The site on this MoaD/ThiS family protein from Bdellovibrio poses a mixed chemical problem. A binder has to cover hydrophobic side chains on the strands, satisfy polar and charged groups on a neighbouring helix, and accommodate a flexible tail whose terminal glycines offer only backbone.

Target sequence: MKIDIKLFGQAKDYFPTSHFQIMSEKESLTVAEIKMKLISQALQPEKSRALIEDSALATEVRVLQNHEQITSGGVIFVLPPVCGG

Starting antibody Fv: VH: QVQLVQSGGEVKKPGASVKVSCKASGYNFLYSIISWVRQAPGQGLEWMGWILPVIGLAKYAQKVQGRVSMTIDTHTSTANMELRSLRSDDTAVYYCAKDGEKKDDGVSDDQMAVWGQGTTVTVSS VL: DVVMTQSPLSLPVTLGQPASISCRSSQSLLLSNGYTYLSWFQQRPGQSPRRLIYKVSNRFSGVPDRFSGSGSGTDFTLKISRVEAEDVGVYYCMQDVVLPFTFGGGTKVEIK

Folding the sequences together gives this model.
């Protein structure tokens, strides 16, 4: 599964770019699993944890609830509290 | 060339509504946040809220919460701000402004990088 | 809300001389990524605001190097090393660390 990440607001400053891909061999990923992959790719993973955990994740059609999973690749928007809530 | 072109000025009576439009060009409209900022005559700048066009997600400043709606027309690449139940202290110039993007060449992704020309809204009885 | 306080409110300057504008925030604008979220905007007479400085000291594209920003914590300064006629206008600081984003009250720079 290939996921295209688009970062917004303050989240952009935790990564070297505001667009990048994450890859998974899994057929589905939860919101929590996507956030763990994001943290691992941050410039300073432990310093990014609180912001990423408090961020909303969205597809092109809606904001994902914490319990939701994605089953196909695509674009995921990362919306920190200043942008998403 | 990145541009934000706003609708023309309006004169309204108290209690009416106004809709200000902001037509975007020269960039990927869907993936850049648009903020709305107003400036009363002789006063400073006041942030009203922002919208992410791709999903239509908006956040509003508490002071205008309940009276403002920010919407997107993706077909025309246009952001709209509607302010309802107008009062005389809503008289201001209303601006739209887009965020920048962080790029490998060092271009900033900071808030309100490019501004529209402003729309004067006058509320008088 | 984060209160942003600017001084002076009015700053008459002599052409070719330096100008200095102060901005103070009611709380720290620093995040765990090491960035401080303080911006400066310029509004020339009859025009829309434009961004000059972001993250304390970084000039936005096309901003002359006579503009510089500095500061840390809650205390920030915008300097113009040699004021030119086109620098007349109102200057605003802004924080974008928490919602709502808030601006300082503005500093009007004019040639005396």

Residues are numbered sequentially along each chain, without an antibody numbering scheme. All structures and changes in binding described here come from computation, and none has been measured experimentally.

At the start, heavy-chain CDR-H1 and CDR-H2 cover the target's Phe8, Glu60, Phe77 and Leu79. Light-chain CDR-L1 faces its Gln10, Asp13 and Tyr14, and both chains touch the tail around target Val82 and Cys83.

## Design 1: heavy-chain 55 and 109, light-chain 37

Heavy-chain Ile55Ser/Asp109Asn with light-chain Tyr37Arg makes predicted affinity fall sharply from that of the starting design. Originally, Ile55 packs against target Glu60, the Asp109 backbone hydrogen-bonds to target Lys12, and Tyr37 lies against target Gln10 and Asp13, hydrogen-bonding to the latter. The variant has no reliable pose, so its contacts are unknown. Lost hydrophobic and aromatic packing may matter, but no single mutation can be blamed. The starting design stays.

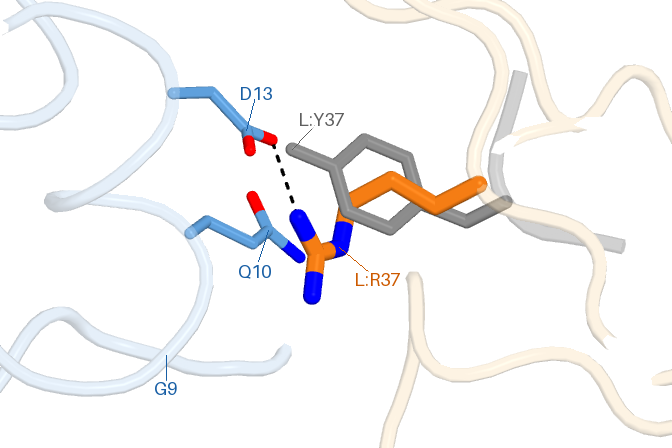
Light-chain Tyr37Arg near target Gly9, Gln10 and Asp13, with the old side chain in gray, the new one in orange and target residues in blue. Each close-up shows one of several predicted models, with close polar atoms joined by dashes; the description keeps to bonds found in a majority of the models.

## Design 2: heavy-chain 35

With heavy-chain Ser35Thr, predicted affinity rises greatly. The CDR-H1 serine makes no lasting target contact, while threonine just brushes target Gly84 and Gly85. Elsewhere, heavy-chain Asp99 gains a salt bridge to target Lys12, light-chain Arg51 hydrogen-bonds to the target Gly85 backbone, and light-chain Phe101 packs against target Cys83. Light-chain Ser32 loses its hydrogen bonds to target Tyr14 and Lys47.

Threonine's own contact is too faint to explain the gain, but its extra methyl may help seat the tail between the chains. This becomes the best design so far.

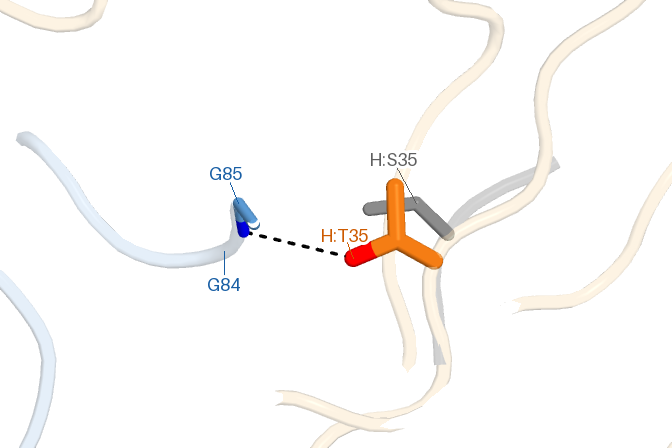
Heavy-chain Ser35Thr beside target Gly84 and Gly85.

## Design 3: light-chain 31

Light-chain Leu31Tyr is expected to be a much weaker binder than the best design so far. The CDR-L1 leucine rests on target Gln10, whereas tyrosine packs against target Leu51 instead. The long, rigid ring probably cannot fit beside Gln10, and its new contact does not appear to compensate. Leucine is kept.

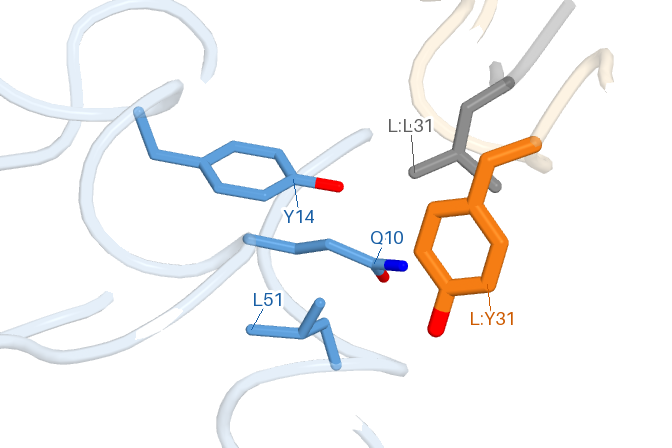
Light-chain Leu31Tyr with target Gln10, Tyr14 and Leu51.

## Design 4: heavy-chain 33

Predicted affinity falls steeply with heavy-chain Ile33Tyr. Isoleucine in CDR-H1 packs against target Phe8, and with tyrosine the complex cannot be modelled with confidence. The space between Phe8 and the target's tail may be too tight for an aromatic ring. The mutation is discarded.

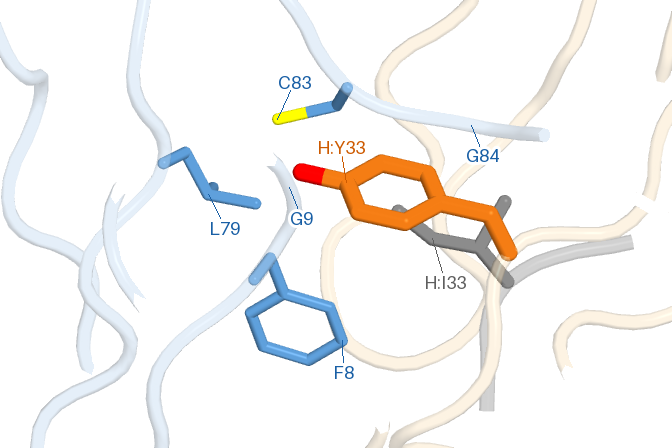
Heavy-chain Ile33Tyr, laid onto the earlier design's pose, among target Phe8, Gly9, Leu79, Cys83 and Gly84.

## Design 5: heavy-chain 33

Heavy-chain Ile33Val gives what is expected to be a far weaker binder. Valine still reaches target Phe8 and also touches target Gly84. However, heavy-chain Asp99 loses its salt bridge to target Lys12, and light-chain Phe101 comes off target Cys83. Since both a larger and a smaller residue fare badly, this position seems to need a close fit, perhaps to hold neighbouring contacts in place. Isoleucine stays.

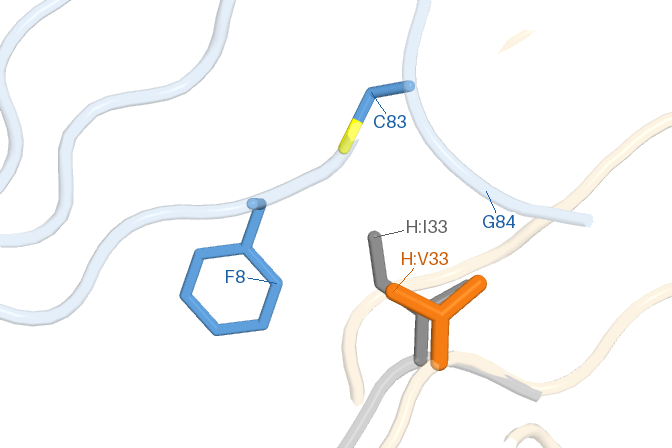
Heavy-chain Ile33Val with target Phe8, Cys83 and Gly84.

## Design 6: heavy-chain 55

Heavy-chain Ile55Tyr brings a large fall in predicted affinity. The CDR-H2 isoleucine lies against the target loop at Glu60 and Val61, while the tyrosine variant yields no trustworthy pose. A compact, branched side chain may suit this loop, which would also fit the result with serine in design 1, although other mutations were present there. Ile55 is retained.

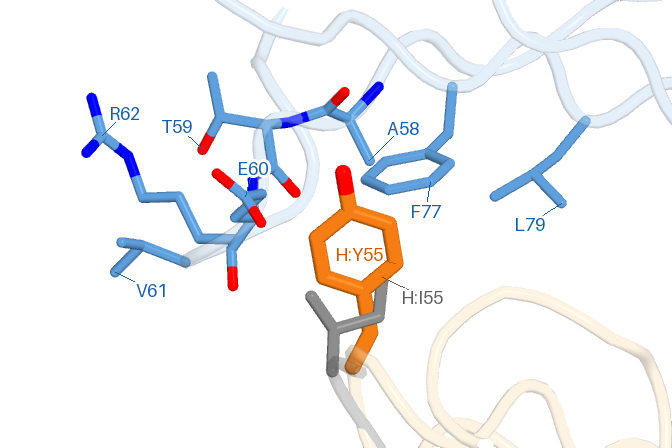
Heavy-chain Ile55Tyr, laid onto the earlier design's pose, near target Glu60, Val61, Arg62, Phe77 and Leu79.

## Design 7: heavy-chain 35, 52 and 57

For heavy-chain Thr35Ser/Leu52Phe/Leu57Ile, predicted affinity falls far below that of the best design so far. Phe52 covers target Phe8 and Leu79 as leucine does. Leu57 grazes target Val63 and Leu79, but isoleucine grazes only Val63, and Ser35 gives up the light touch on the tail. Heavy-chain Tyr31 and Trp50 also lose hydrogen bonds to target Glu60 and the target Cys83 backbone, respectively.

Undoing Ser35Thr could account for much of the loss, so the CDR-H2 mutations cannot be judged individually. None is carried forward.

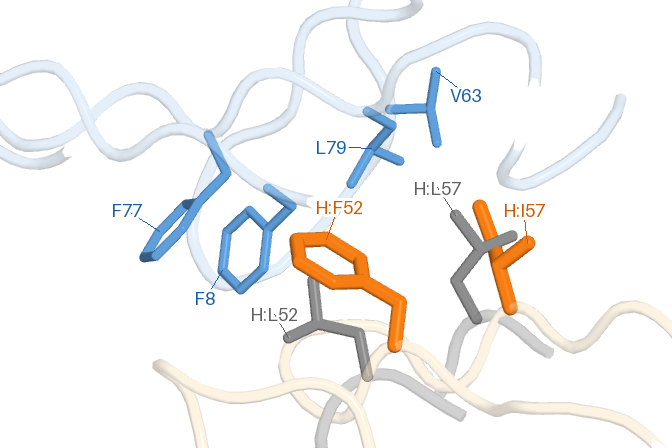
Heavy-chain Leu52Phe/Leu57Ile with target Phe8, Val63, Phe77 and Leu79.

## Design 8: heavy-chain 31 and 105, light-chain 101

Combining heavy-chain Tyr31Ser/Asp105Gly with light-chain Phe101Met is expected to give a much weaker binder. Tyr31 hydrogen-bonds to target Glu60 and packs against it and target Phe77, whereas serine only skims target Lys6 and Phe8. Phe101 in CDR-L3 lines the target's tail from Val82 to Gly85, but methionine covers just the glycines. Gly105 makes a backbone hydrogen bond to target Pro16, where aspartate has no steady contact.

The loss of aromatic surface plausibly outweighs that bond, though the effects cannot be separated. All three mutations are dropped.

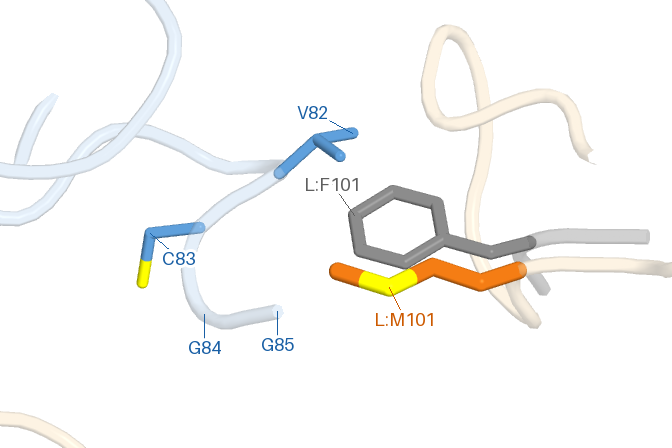
Light-chain Phe101Met along target Val82, Cys83, Gly84 and Gly85.

## Design 9: heavy-chain 35, light-chain 56 and 60

Predicted affinity falls heavily when heavy-chain Thr35Ser is joined by light-chain Val56Ala/Phe60Tyr. Neither CDR-L2 position has a lasting target contact before or after. Ser35 leaves the tail, and the hydrogen bonds from heavy-chain Trp50 and light-chain Arg51 to the tail's backbone disappear. Given design 2, the reversion is the likeliest cause, although indirect effects from the light chain remain possible. The best design so far is unchanged.

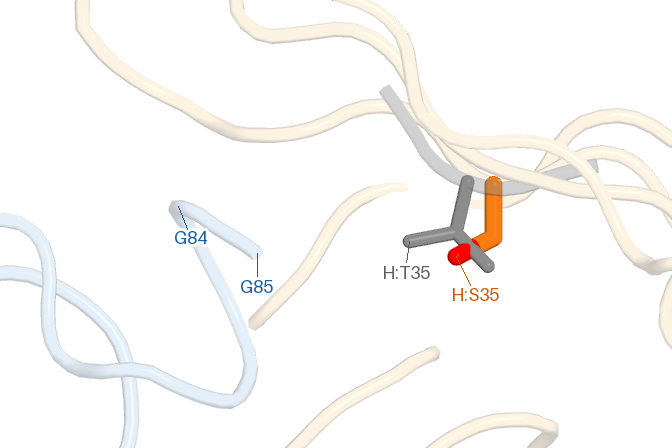
Heavy-chain Thr35Ser beside target Gly84 and Gly85.

## Design 10: light-chain 31

Light-chain Leu31Asn is expected to be a stronger binder. Leucine only packs against target Gln10, while asparagine hydrogen-bonds to it. A small amide can pair with the glutamine's polar groups and probably fits where tyrosine does not. This is now the best design so far, carrying heavy-chain Thr35 and light-chain Asn31.

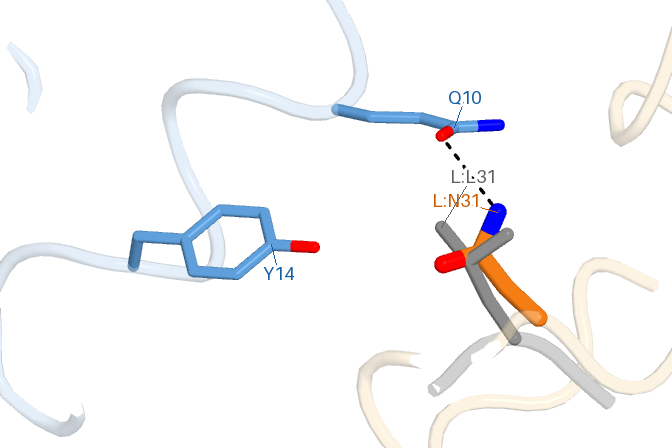
Light-chain Leu31Asn with target Gln10 and Tyr14.

## Design 11: heavy-chain 102 and 106, light-chain 31

Heavy-chain Lys102Arg/Gly106Thr plus light-chain Asn31His causes a steep fall in predicted affinity. Beforehand, Lys102 in CDR-H3 hydrogen-bonds to the backbone of target Lys12 and Phe15 and lies along target Pro16 to Ser18. Asn31 bonds to target Gln10, and Gly106 has no steady contact. No dependable pose emerges afterwards. Bulkier side chains could upset either polar contact, and replacing glycine could restrict the loop, but the cause is unresolved. The set is not kept.

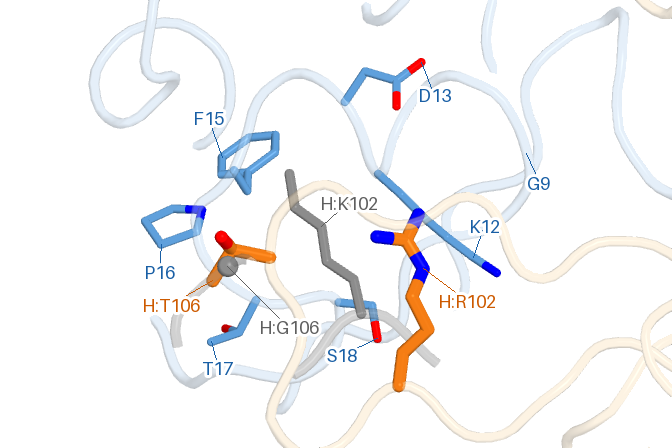
Heavy-chain Lys102Arg/Gly106Thr near target Lys12, Asp13, Phe15, Pro16, Thr17 and Ser18.

## Design 12: heavy-chain 52

With heavy-chain Leu52Asn, the antibody is expected to be a far weaker binder. Leucine spans target Phe8, Phe77 and Leu79, while asparagine reaches only Phe8. Nearby, heavy-chain Tyr31 loses its hold on target Glu60. Unlike the polar surroundings of light-chain position 31, this hydrophobic patch probably offers an amide little in return for shedding its water. Leu52 remains.

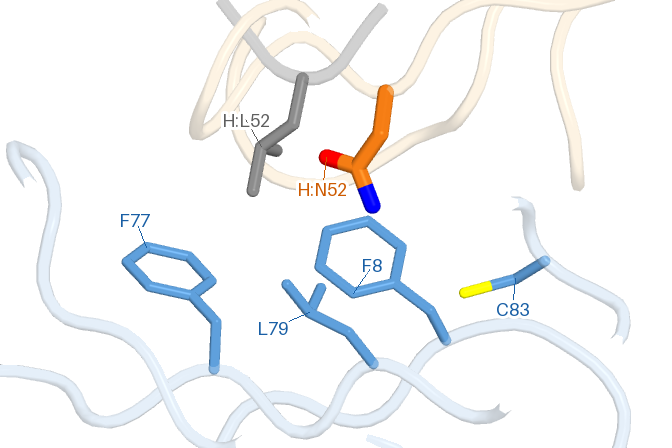
Heavy-chain Leu52Asn with target Phe8, Phe77, Leu79 and Cys83.

## Design 13: heavy-chain 57 and 111, light-chain 32

Predicted affinity rises with heavy-chain Leu57Phe/Gln111Gly and light-chain Ser32Asn. Where Leu57 only grazes target Val63 and Leu79, phenylalanine packs against both and reaches target Ala56. Ser32 hardly meets target Lys47, but asparagine packs against it and target Tyr14, hydrogen-bonding to Tyr14 and the Lys47 backbone. Gln111 rests on target Gly85, whereas glycine makes only faint contact with the tail. Heavy-chain Trp50 moves its backbone hydrogen bond from target Cys83 to Pro81.

Fuller hydrophobic coverage and new polar contacts could both contribute, but no mutation is tested alone. All three enter the best design so far.

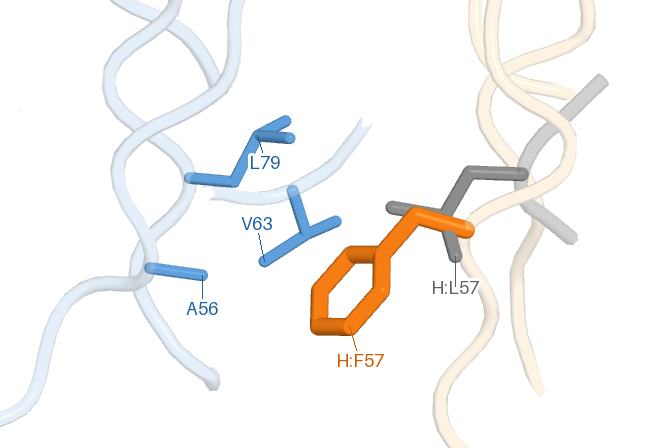
Heavy-chain Leu57Phe with target Ala56, Val63 and Leu79.

## Design 14: heavy-chain 31

Heavy-chain Tyr31Asn sends predicted affinity sharply down. Tyrosine hydrogen-bonds to target Glu60 while packing against target Phe77. Asparagine, like serine in design 8, merely brushes target Lys6 and Phe8. Heavy-chain Trp50 also loses contact with target Leu79 and Pro81. Short polar residues appear to lack the reach and ring surface needed here, and tyrosine is kept.

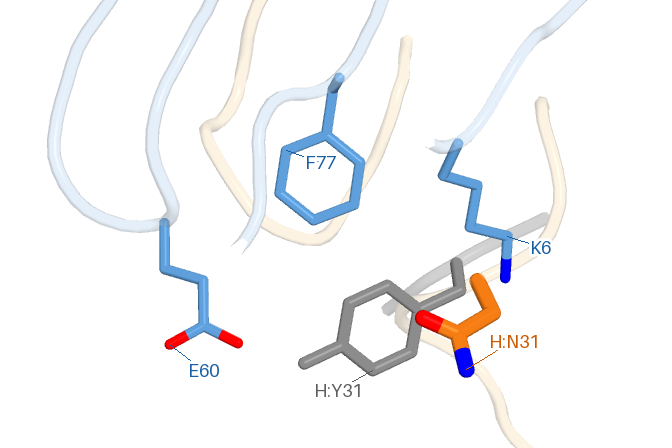
Heavy-chain Tyr31Asn with target Lys6, Glu60 and Phe77.

## Design 15: light-chain 37

Light-chain Tyr37Leu is expected to be a weaker binder. Leucine preserves the packing against target Gln10 but has no hydroxyl to bond with target Asp13. Light-chain Asn31 also loses a hydrogen bond to target Tyr14. The position seems to benefit from combining a ring with a hydrogen-bond donor, so tyrosine stays.

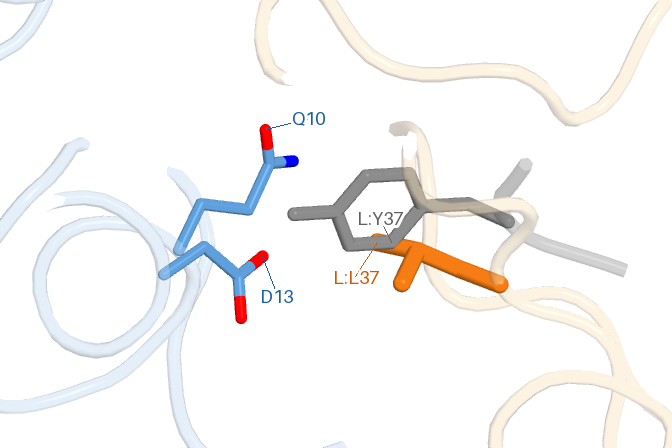
Light-chain Tyr37Leu with target Gln10 and Asp13.

## The resulting antibody

Design 13 is the best overall, with heavy-chain Ser35Thr/Leu57Phe/Gln111Gly and light-chain Leu31Asn/Ser32Asn. Its interface is modelled with confidence, and it is expected to be a much stronger binder than the starting antibody.

Final sequence: VH: QVQLVQSGGEVKKPGASVKVSCKASGYNFLYSIITWVRQAPGQGLEWMGWILPVIGFAKYAQKVQGRVSMTIDTHTSTANMELRSLRSDDTAVYYCAKDGEKKDDGVSDDGMAVWGQGTTVTVSS VL: DVVMTQSPLSLPVTLGQPASISCRSSQSLLNNNGYTYLSWFQQRPGQSPRRLIYKVSNRFSGVPDRFSGSGSGTDFTLKISRVEAEDVGVYYCMQDVVLPFTFGGGTKVEIK

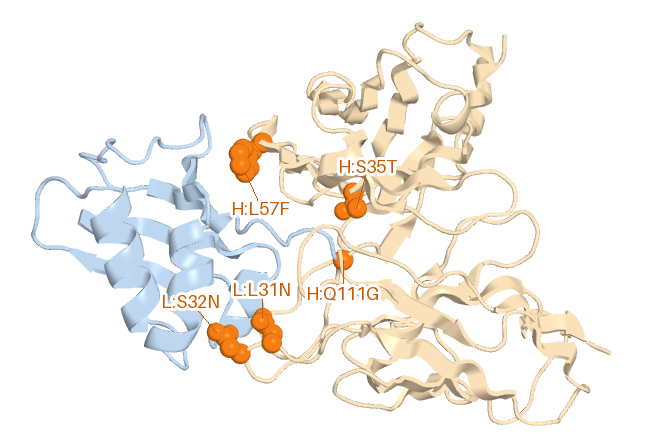
The whole final complex, with the target in pale blue, the binder in pale orange and side chains that differ from the start as orange spheres.

## What this target wants

Over the target's Phe8, Phe77 and Leu79 and the adjoining loop, the predictions favor closely fitted hydrophobic residues: heavy-chain Ile33, Leu52 and Ile55. Heavy-chain Tyr31 supplies both a ring for target Phe77 and a hydroxyl for target Glu60. Heavy-chain Phe57 extends the coverage, though its benefit is not isolated.

Around target Gln10, Asp13 and Tyr14, they favor hydrogen-bonding side chains: light-chain Asn31, Tyr37 and possibly Asn32, with light-chain Lys55 forming a salt bridge to Asp13. For the tail, they favor heavy-chain Thr35, which bonds to the target Gly84 backbone in the final model, alongside the rings of heavy-chain Trp50 and light-chain Phe101.

The predictions argue against tyrosine at heavy-chain 33 or 55 or light-chain 31, and against shrinking heavy-chain Ile33, Thr35 or Tyr31. They also disfavor an amide at heavy-chain 52 and a purely hydrophobic residue at light-chain 37.